Client: The target is a DUF4326 domain-containing protein, with this sequence: MGKVVNLYKEPYDVYIGRPGKGQTGYFGNPITVGKPCPLCNQTHNLSDTLICYERYLRNRIETDERFRLAVKSLQDKTLGCFCKPKPCHGDVLLTVAGELNDHS

The starting nanobody is: EVQLQASGGGLVQPGGSLRLSCAASGITVSSLLVSWYRQAPGKQREVVATIFPNGNIEYQDSVEGRFTISRDMAKNTVYLQMNSLKPEDTAVYFCNALRLLRRPADYWGQGTQVTVSS

Here is the predicted structure of the unmutated complex.
């Protein structure tokens, strides 16, 4: 089964954070707590960013076949981010990856 | 360093066959999500076939039954066998790999031209 871990505390398979330090940020969350959301122009707390992140993610999967394939391949992987134990966009990624694989 | 080298394109008649190769170096091909893309003049790049690290395969509807993606672990290579080729398959074909482990990274091979005409 897949899980999301704090990459400073546990080993992980796939980095899902933002760009920087040699990372492209391929699976990163573009929505920043405390800054205007690129999707709805509102400033979000953490919970609201994850709601908008899910909308962003699902739209990108529908419009970008390469990204859909990439997210589908995350099923059962350990995803590394900086956010845990707080709720994390990685939790949304795993949920959607599971859905993509259940429709096969 | 991960590198992809695509080859095997050419000129064929309708109904003919070609096999494209995407040779990987710097990483084991079984750990990559590998897709073949094609781009016809004036059109956007589109995915035609994908093999996942676990061996699962997806095809675009228009090529399913005619194209077969496979990999050869001994040669660290992914193939696209293209049968029953049609003029609408004419395009530059690219292989793309996504490395997921540790630092997800997206790699493209050079294109190889496939031309199907009488």
């Amino acid at each position: 089964m897949g899980k999301v871990v704090n990459l400073y505390k546990e080993p992980y398979d796939v980095y899902i954070g933002r760009p920087g330090k040699g990372q492209t940020g391929y699976f990163g969350n573009p929505i920043t707590v405390g800054k205007p959301c690129p999707l709805c122009n509102q400033t979000h707390n953490l919970s609201d960013t994850l709601i908008c992140y899910e909308r962003y993610l699902r739209n990108r999967i529908e419009t970008d076949e390469r990204f859909r394939l990439a997210v589908k391949s995350l099923q059962d992987k350990t995803l590394g981010c900086f956010c845990k134990p707080k709720p994390c966009h990685g939790d949304v990624l795993l949920t959607v990856a599971g859905e993509l694989n259940d429709h096969s | 360093e991960v590198q992809l080298q695509a080859s095997g394109g050419g000129l064929v008649q309708p109904g003919g066959s070609l096999r494209l190769s995407c040779a990987a170096s710097g990483i084991t091909v079984s750990s990559l999500l590998v897709s073949w893309y094609r781009q016809a003049p004036g059109k956007q790049r589109e995915v035609v076939a994908t093999i996942f690290p676990n061996g699962n395969i997806e095809y675009q509807d228009s090529v399913e039954g005619r194209f077969t993606i496979s990999r050869d672990m001994a040669k660290n290579t992914v193939y696209l066998q293209m049968n029953s080729l049609k003029p609408e398959d004419t395009a530059v074909y690219f292989c793309n790999a996504l490395r997921l482990l540790r630092r997800p990274a997206d790699y493209w091979g050079q294109g190889t031209q496939v031309t199907v005409s009488s």

Consultant: Every structure and effect on binding here is computed rather than measured, reflecting how a prediction model judges the interface.

Client: The first step is F52Y + R102S, in the binder's CDR2 and CDR3. What happens?

Consultant: The model cannot place the starting design reliably, so neither old residue has known contacts. The pair ranks lower and is dropped. Its placement is also uncertain, leaving no structural explanation.

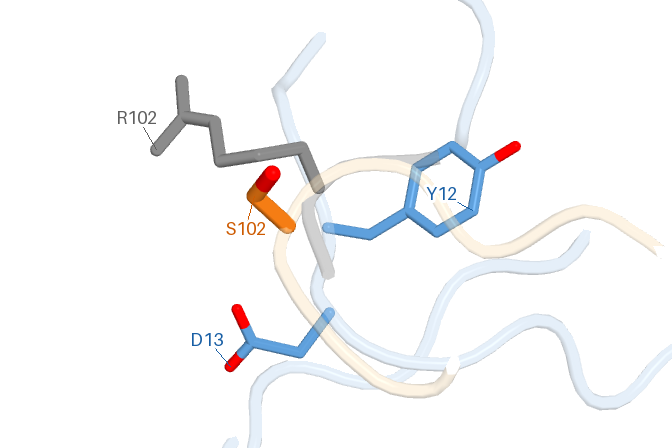
R102S near target Y12 and D13, with the old binder laid onto the new pose, the old side chain gray, the new one orange and target residues blue. Throughout, dashed lines are the polar contacts of just the one model drawn; the text goes by what most predictions agree on, which may be fewer bonds.

Client: What about L100Y + L101Q, both in CDR3?

Consultant: Neither leucine has a dependable partner, and predicted affinity is lower after the swaps. Both add polarity, but without a settled pose I cannot say whether that matters.

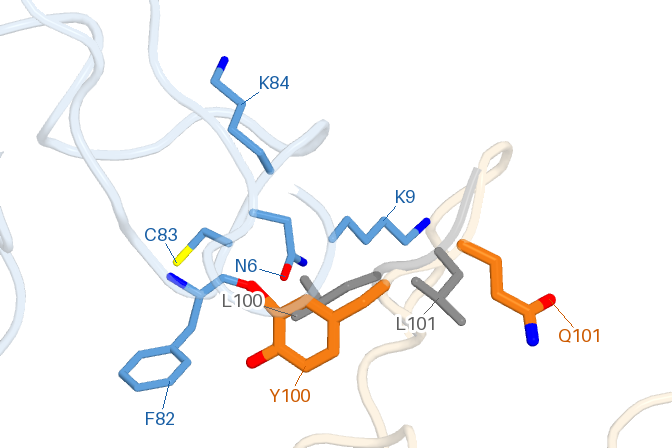
L100Y + L101Q near target N6, K9 and F82, with the old binder laid onto the new pose.

Client: And N96Q + R102Y, in the same loop?

Consultant: This lengthens an amide and trades a positive charge for a ring, again with no established contacts beforehand. The modelled interface deteriorates. The binder's position stays unresolved.

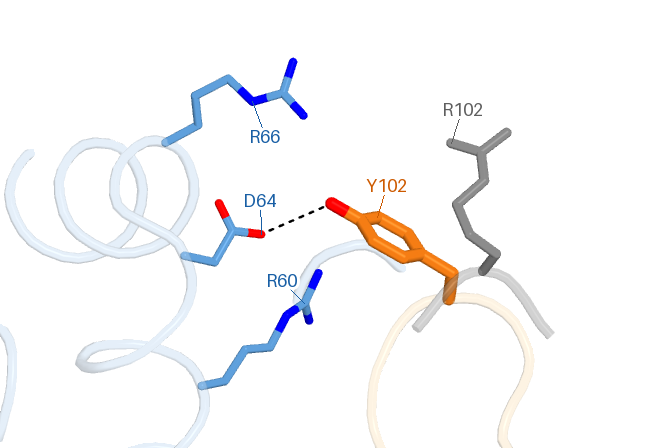
R102Y near target R60, D64 and R66, with the old binder overlaid on the new pose.

Client: How does E58D + P104M fare?

Consultant: It shortens an acid in CDR2 and replaces a rigid proline in CDR3, neither with a known partner. By the model, this design is less likely to bind, and no trustworthy pose shows why.

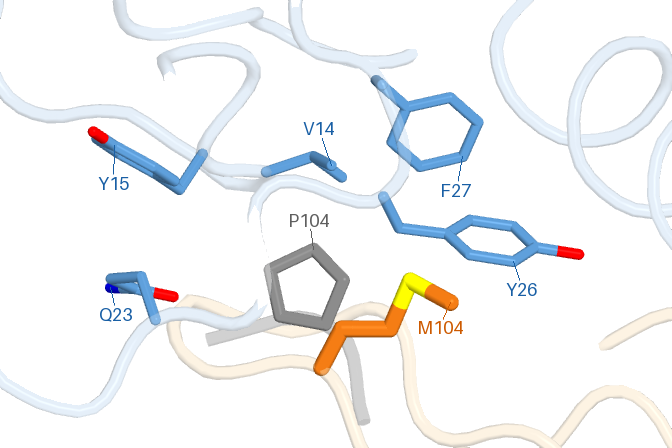
P104M among target V14, Y15, Y26 and F27.

Client: Suppose the swaps are F52Y + P104L?

Consultant: The CDR2 ring gains a hydroxyl and the CDR3 proline becomes leucine, with the old contacts still undefined. It ranks below the start and has no reliable placement either.

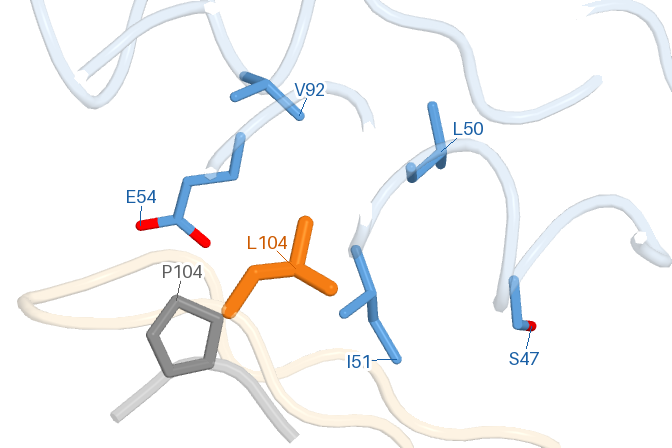
P104L near target L50, I51 and E54, with the old binder overlaid on the new pose.

Client: What does R102Y + D106Y do?

Consultant: Two charged CDR3 residues, whose partners are unknown, become tyrosines. Predicted affinity falls. The pose is too doubtful to interpret, and the starting design remains the current lead.

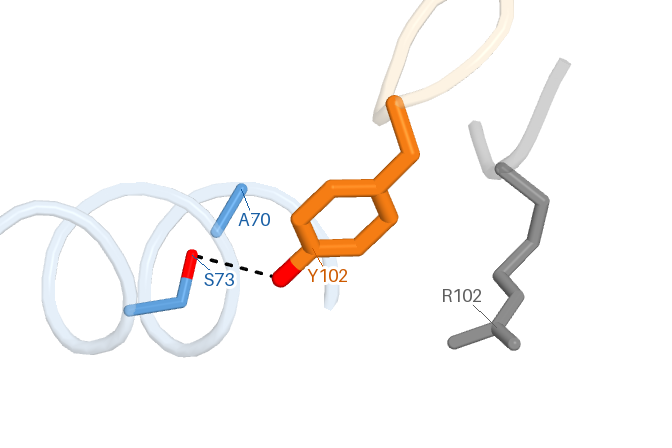
R102Y near target A70 and S73, with the old binder laid onto the new pose.

Client: Next is P53D, alone in CDR2.

Consultant: The proline has no contact I can assign. The modelled interface improves greatly, and this becomes the current lead. The binder now takes a definite pose, with D53 forming a salt bridge to K77 on a target strand. That charge pair plausibly anchors CDR2, though removing proline may also free the loop's backbone.

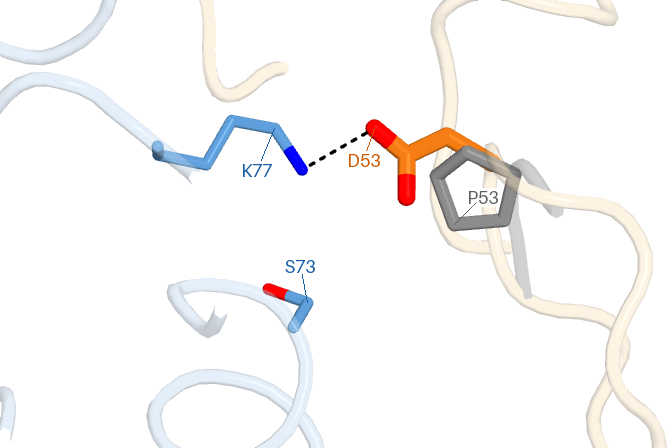
P53D beside target S73 and K77.

Client: From there, what about F52M + R102Q?

Consultant: Binder F52 rests against L69, K72 and S73 on a target helix. Binder R102 lies against target Y12, while its backbone hydrogen-bonds to Q23 and to the backbones of D13 and Y15. The variant ranks far lower and is discarded.

M52 keeps only target L69. Q102 retains the D13 and Y15 bonds and adds one to the Y12 backbone, but loses the Y12 packing and the Q23 bond. Framework W108 also leaves target R66. Thinner packing is the likely cause, though this step cannot separate the swaps.

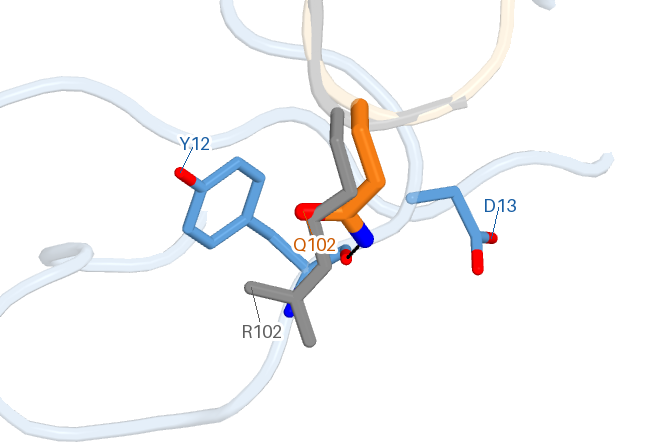
R102Q beside target Y12 and D13.

Client: And L100F, in CDR3?

Consultant: The leucine touches F27 in a target loop. With phenylalanine, predicted affinity is lower. The ring meets target V14 and K77 instead, and binder R102 loses its backbone bond to target Y15. The bulkier side chain probably fits poorly beside F27 and nudges CDR3.

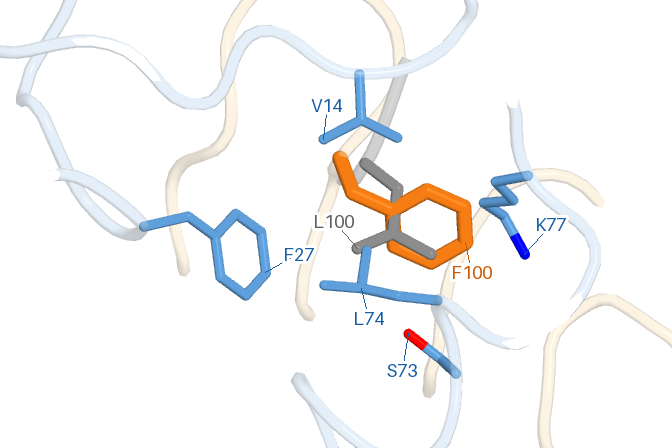
L100F among target V14, F27, L74 and K77.

Client: What happens with F52I by itself?

Consultant: This replaces the CDR2 ring spanning target L69, K72 and S73. The model finds the design much less likely to bind. It can no longer place the binder with confidence. Taken with the methionine variant, this suggests that hydrophobicity is insufficient and that this helix face suits a broad, flat ring.

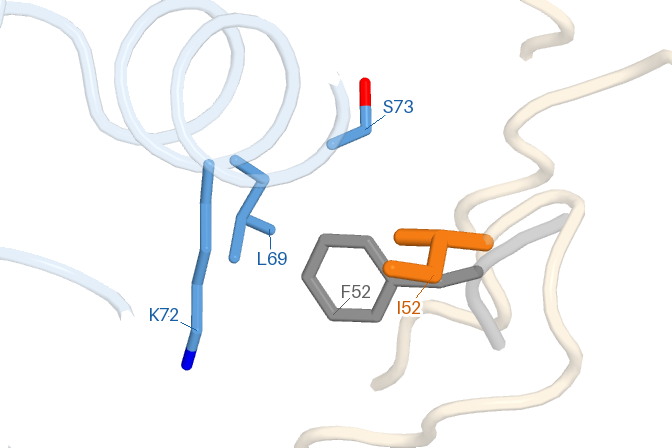
F52I beside target L69, K72 and S73.

Client: How about R103T + P104F, in CDR3?

Consultant: Binder R103 leans on target Q23, while P104 touches target F27 and hydrogen-bonds through its backbone to T24. The pair ranks higher and joins P53D in the current lead.

F104 now sits against target Y26, and T103 only grazes G22 and Q23. Binder L98 shifts from target Y26 and A70 to R66, binder L101 gains target K77, and R102 gives up its bond to target Y15. Aromatic packing with Y26 may outweigh the losses, but neither swap is tested alone against the previous lead.

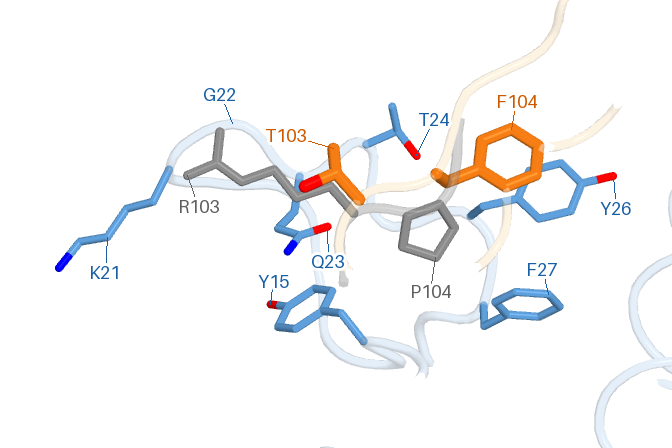
R103T + P104F near target G22, Q23, Y26 and F27.

Client: What does L100M do on that background?

Consultant: The leucine still contacts target F27. Predicted affinity is essentially unchanged, so the current lead keeps leucine. Methionine holds F27 and also reaches target V14 and A70. Its flexible chain seems to be accommodated, but touching more residues need not mean a better fit.

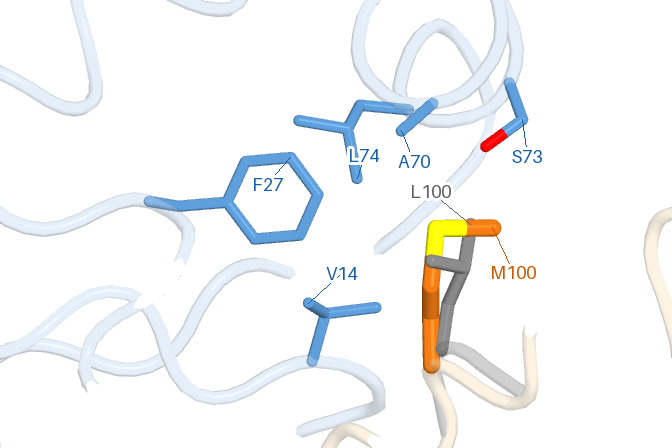
L100M among target V14, F27 and A70.

Client: And L100W?

Consultant: The same leucine beside target F27 gives way to the largest side chain, and the modelled interface deteriorates. Tryptophan meets target V14, S73 and K77 but misses F27, while binder L98 loses target R66. As with phenylalanine, a rigid ring appears too bulky to settle here.

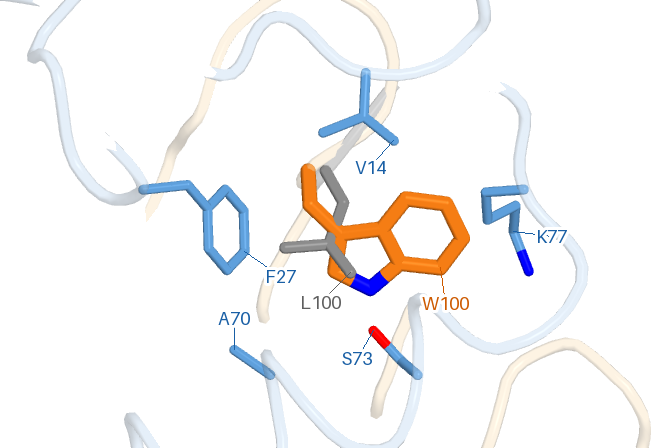
L100W among target V14, F27, S73 and K77.

Client: What about R102L + F104M, both in CDR3?

Consultant: Binder R102 lies against target Y12, with backbone bonds to D13 and Q23, and F104 contacts target Y26. This design ranks lower. L102 preserves the Y12 and D13 contacts but loses Q23, and M104 still touches Y26. The cost could be that missing bond, the lost charge or the loss of ring-to-ring packing.

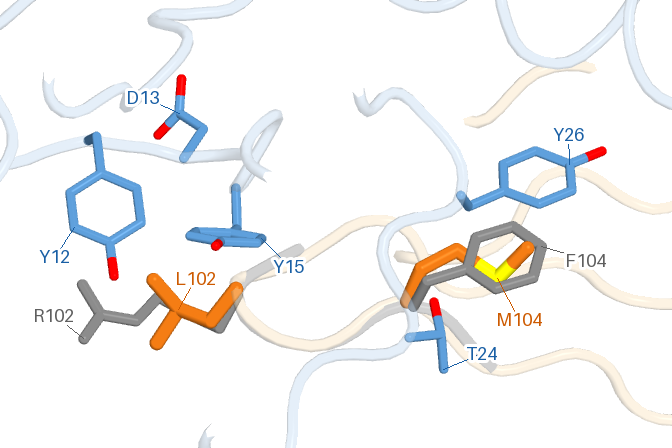
R102L + F104M near target Y12, D13 and Y26.

Client: D53P + T103R restores two starting residues. How does it do?

Consultant: D53 holds the salt bridge to target K77, while T103 skims target G22 and Q23. Predicted affinity drops, so both stay as they are. P53 has no consistent partner, R103 rests on target G22, and binder L101 loses K77. Letting go of K77 is the likeliest reason, given the earlier P53D result. Still, this design differs from the start only by P104F and has a definite pose, suggesting that F104 helps in its own right.

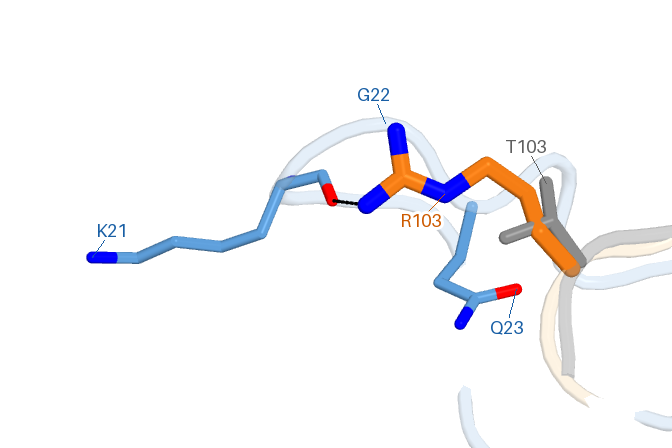
T103R beside target K21, G22 and Q23.

Client: What comes of S35Y + L100K?

Consultant: S35, in CDR1, just brushes target L69, and L100 contacts target F27. The modelled interface deteriorates sharply. No reliable pose survives, so explanations are tentative: tyrosine may crowd the helix, or lysine may bury a charge in a hydrophobic patch near the positive target K77.

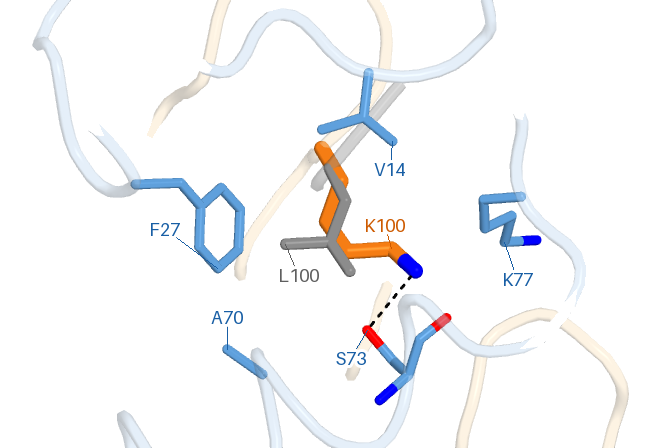
L100K among target V14, F27, A70 and K77.

Client: And L33I + L100V?

Consultant: L33, in CDR1, touches target L69, while L100 in CDR3 sits against target F27. By the model, this design is more likely to bind, and it becomes the current lead. I33 contacts target S73 instead, and V100 keeps F27 while adding target A70, L74 and K77. The shorter, branched valine may let CDR3 nestle closer to the helix, though either swap could account for the gain.

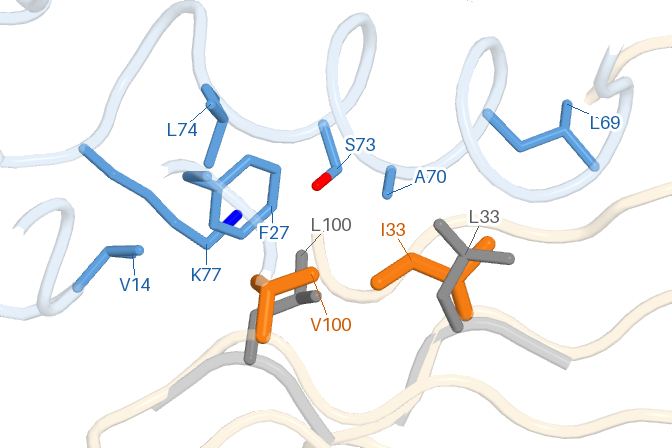
L33I + L100V among target F27, L69, A70, S73, L74 and K77.

Client: Which design is best overall?

Consultant: The one carrying L33I + P53D + L100V + R103T + P104F. It ranks far above the start, with a confidently predicted interface. Its sequence is: EVQLQASGGGLVQPGGSLRLSCAASGITVSSLIVSWYRQAPGKQREVVATIFDNGNIEYQDSVEGRFTISRDMAKNTVYLQMNSLKPEDTAVYFCNALRVLRTFADYWGQGTQVTVSS

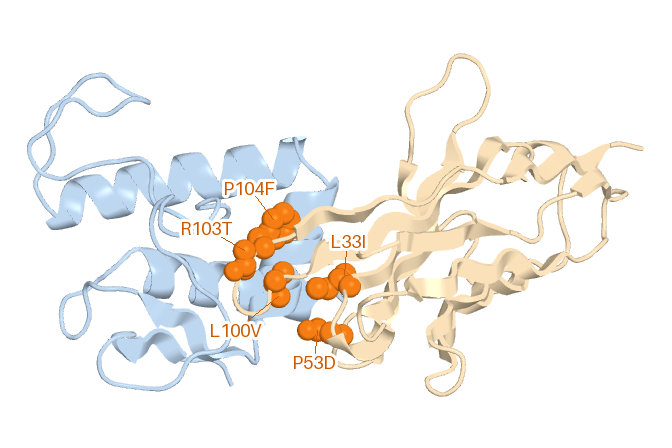
The whole final complex, with the target pale blue, the binder pale orange and side chains that differ from the start as orange spheres.

Client: So what does this target want from a binder?

Consultant: In CDR2, the predictions favor an acid at 53 to pair with target K77, and phenylalanine at 52 across target L69, K72 and S73. These have the clearest support from single swaps.

In CDR3, they favor a modest aliphatic side chain at 100 beside target F27, with valine ranking best when accompanied by isoleucine at 33 in CDR1. They also favor an aromatic at 104 against target Y26, and keeping arginine at 102, where the binder's backbone pairs with target D13. Those preferences rest on combined swaps.

Other modelled contacts complete the interface, though no step isolates them. Binder E58 forms salt bridges with target R68 and K72, despite lying near the like-charged E65, and binder N54 hydrogen-bonds to target D76. Binder D106 forms a salt bridge with target R66, which the binder's L98 and W108 also touch.

The predictions argue against losing the ring at 52, restoring proline at 53, putting an aromatic at 100, or combining lysine there with tyrosine at 35. They favor side chains matched in shape and charge to their patch over those that are simply larger.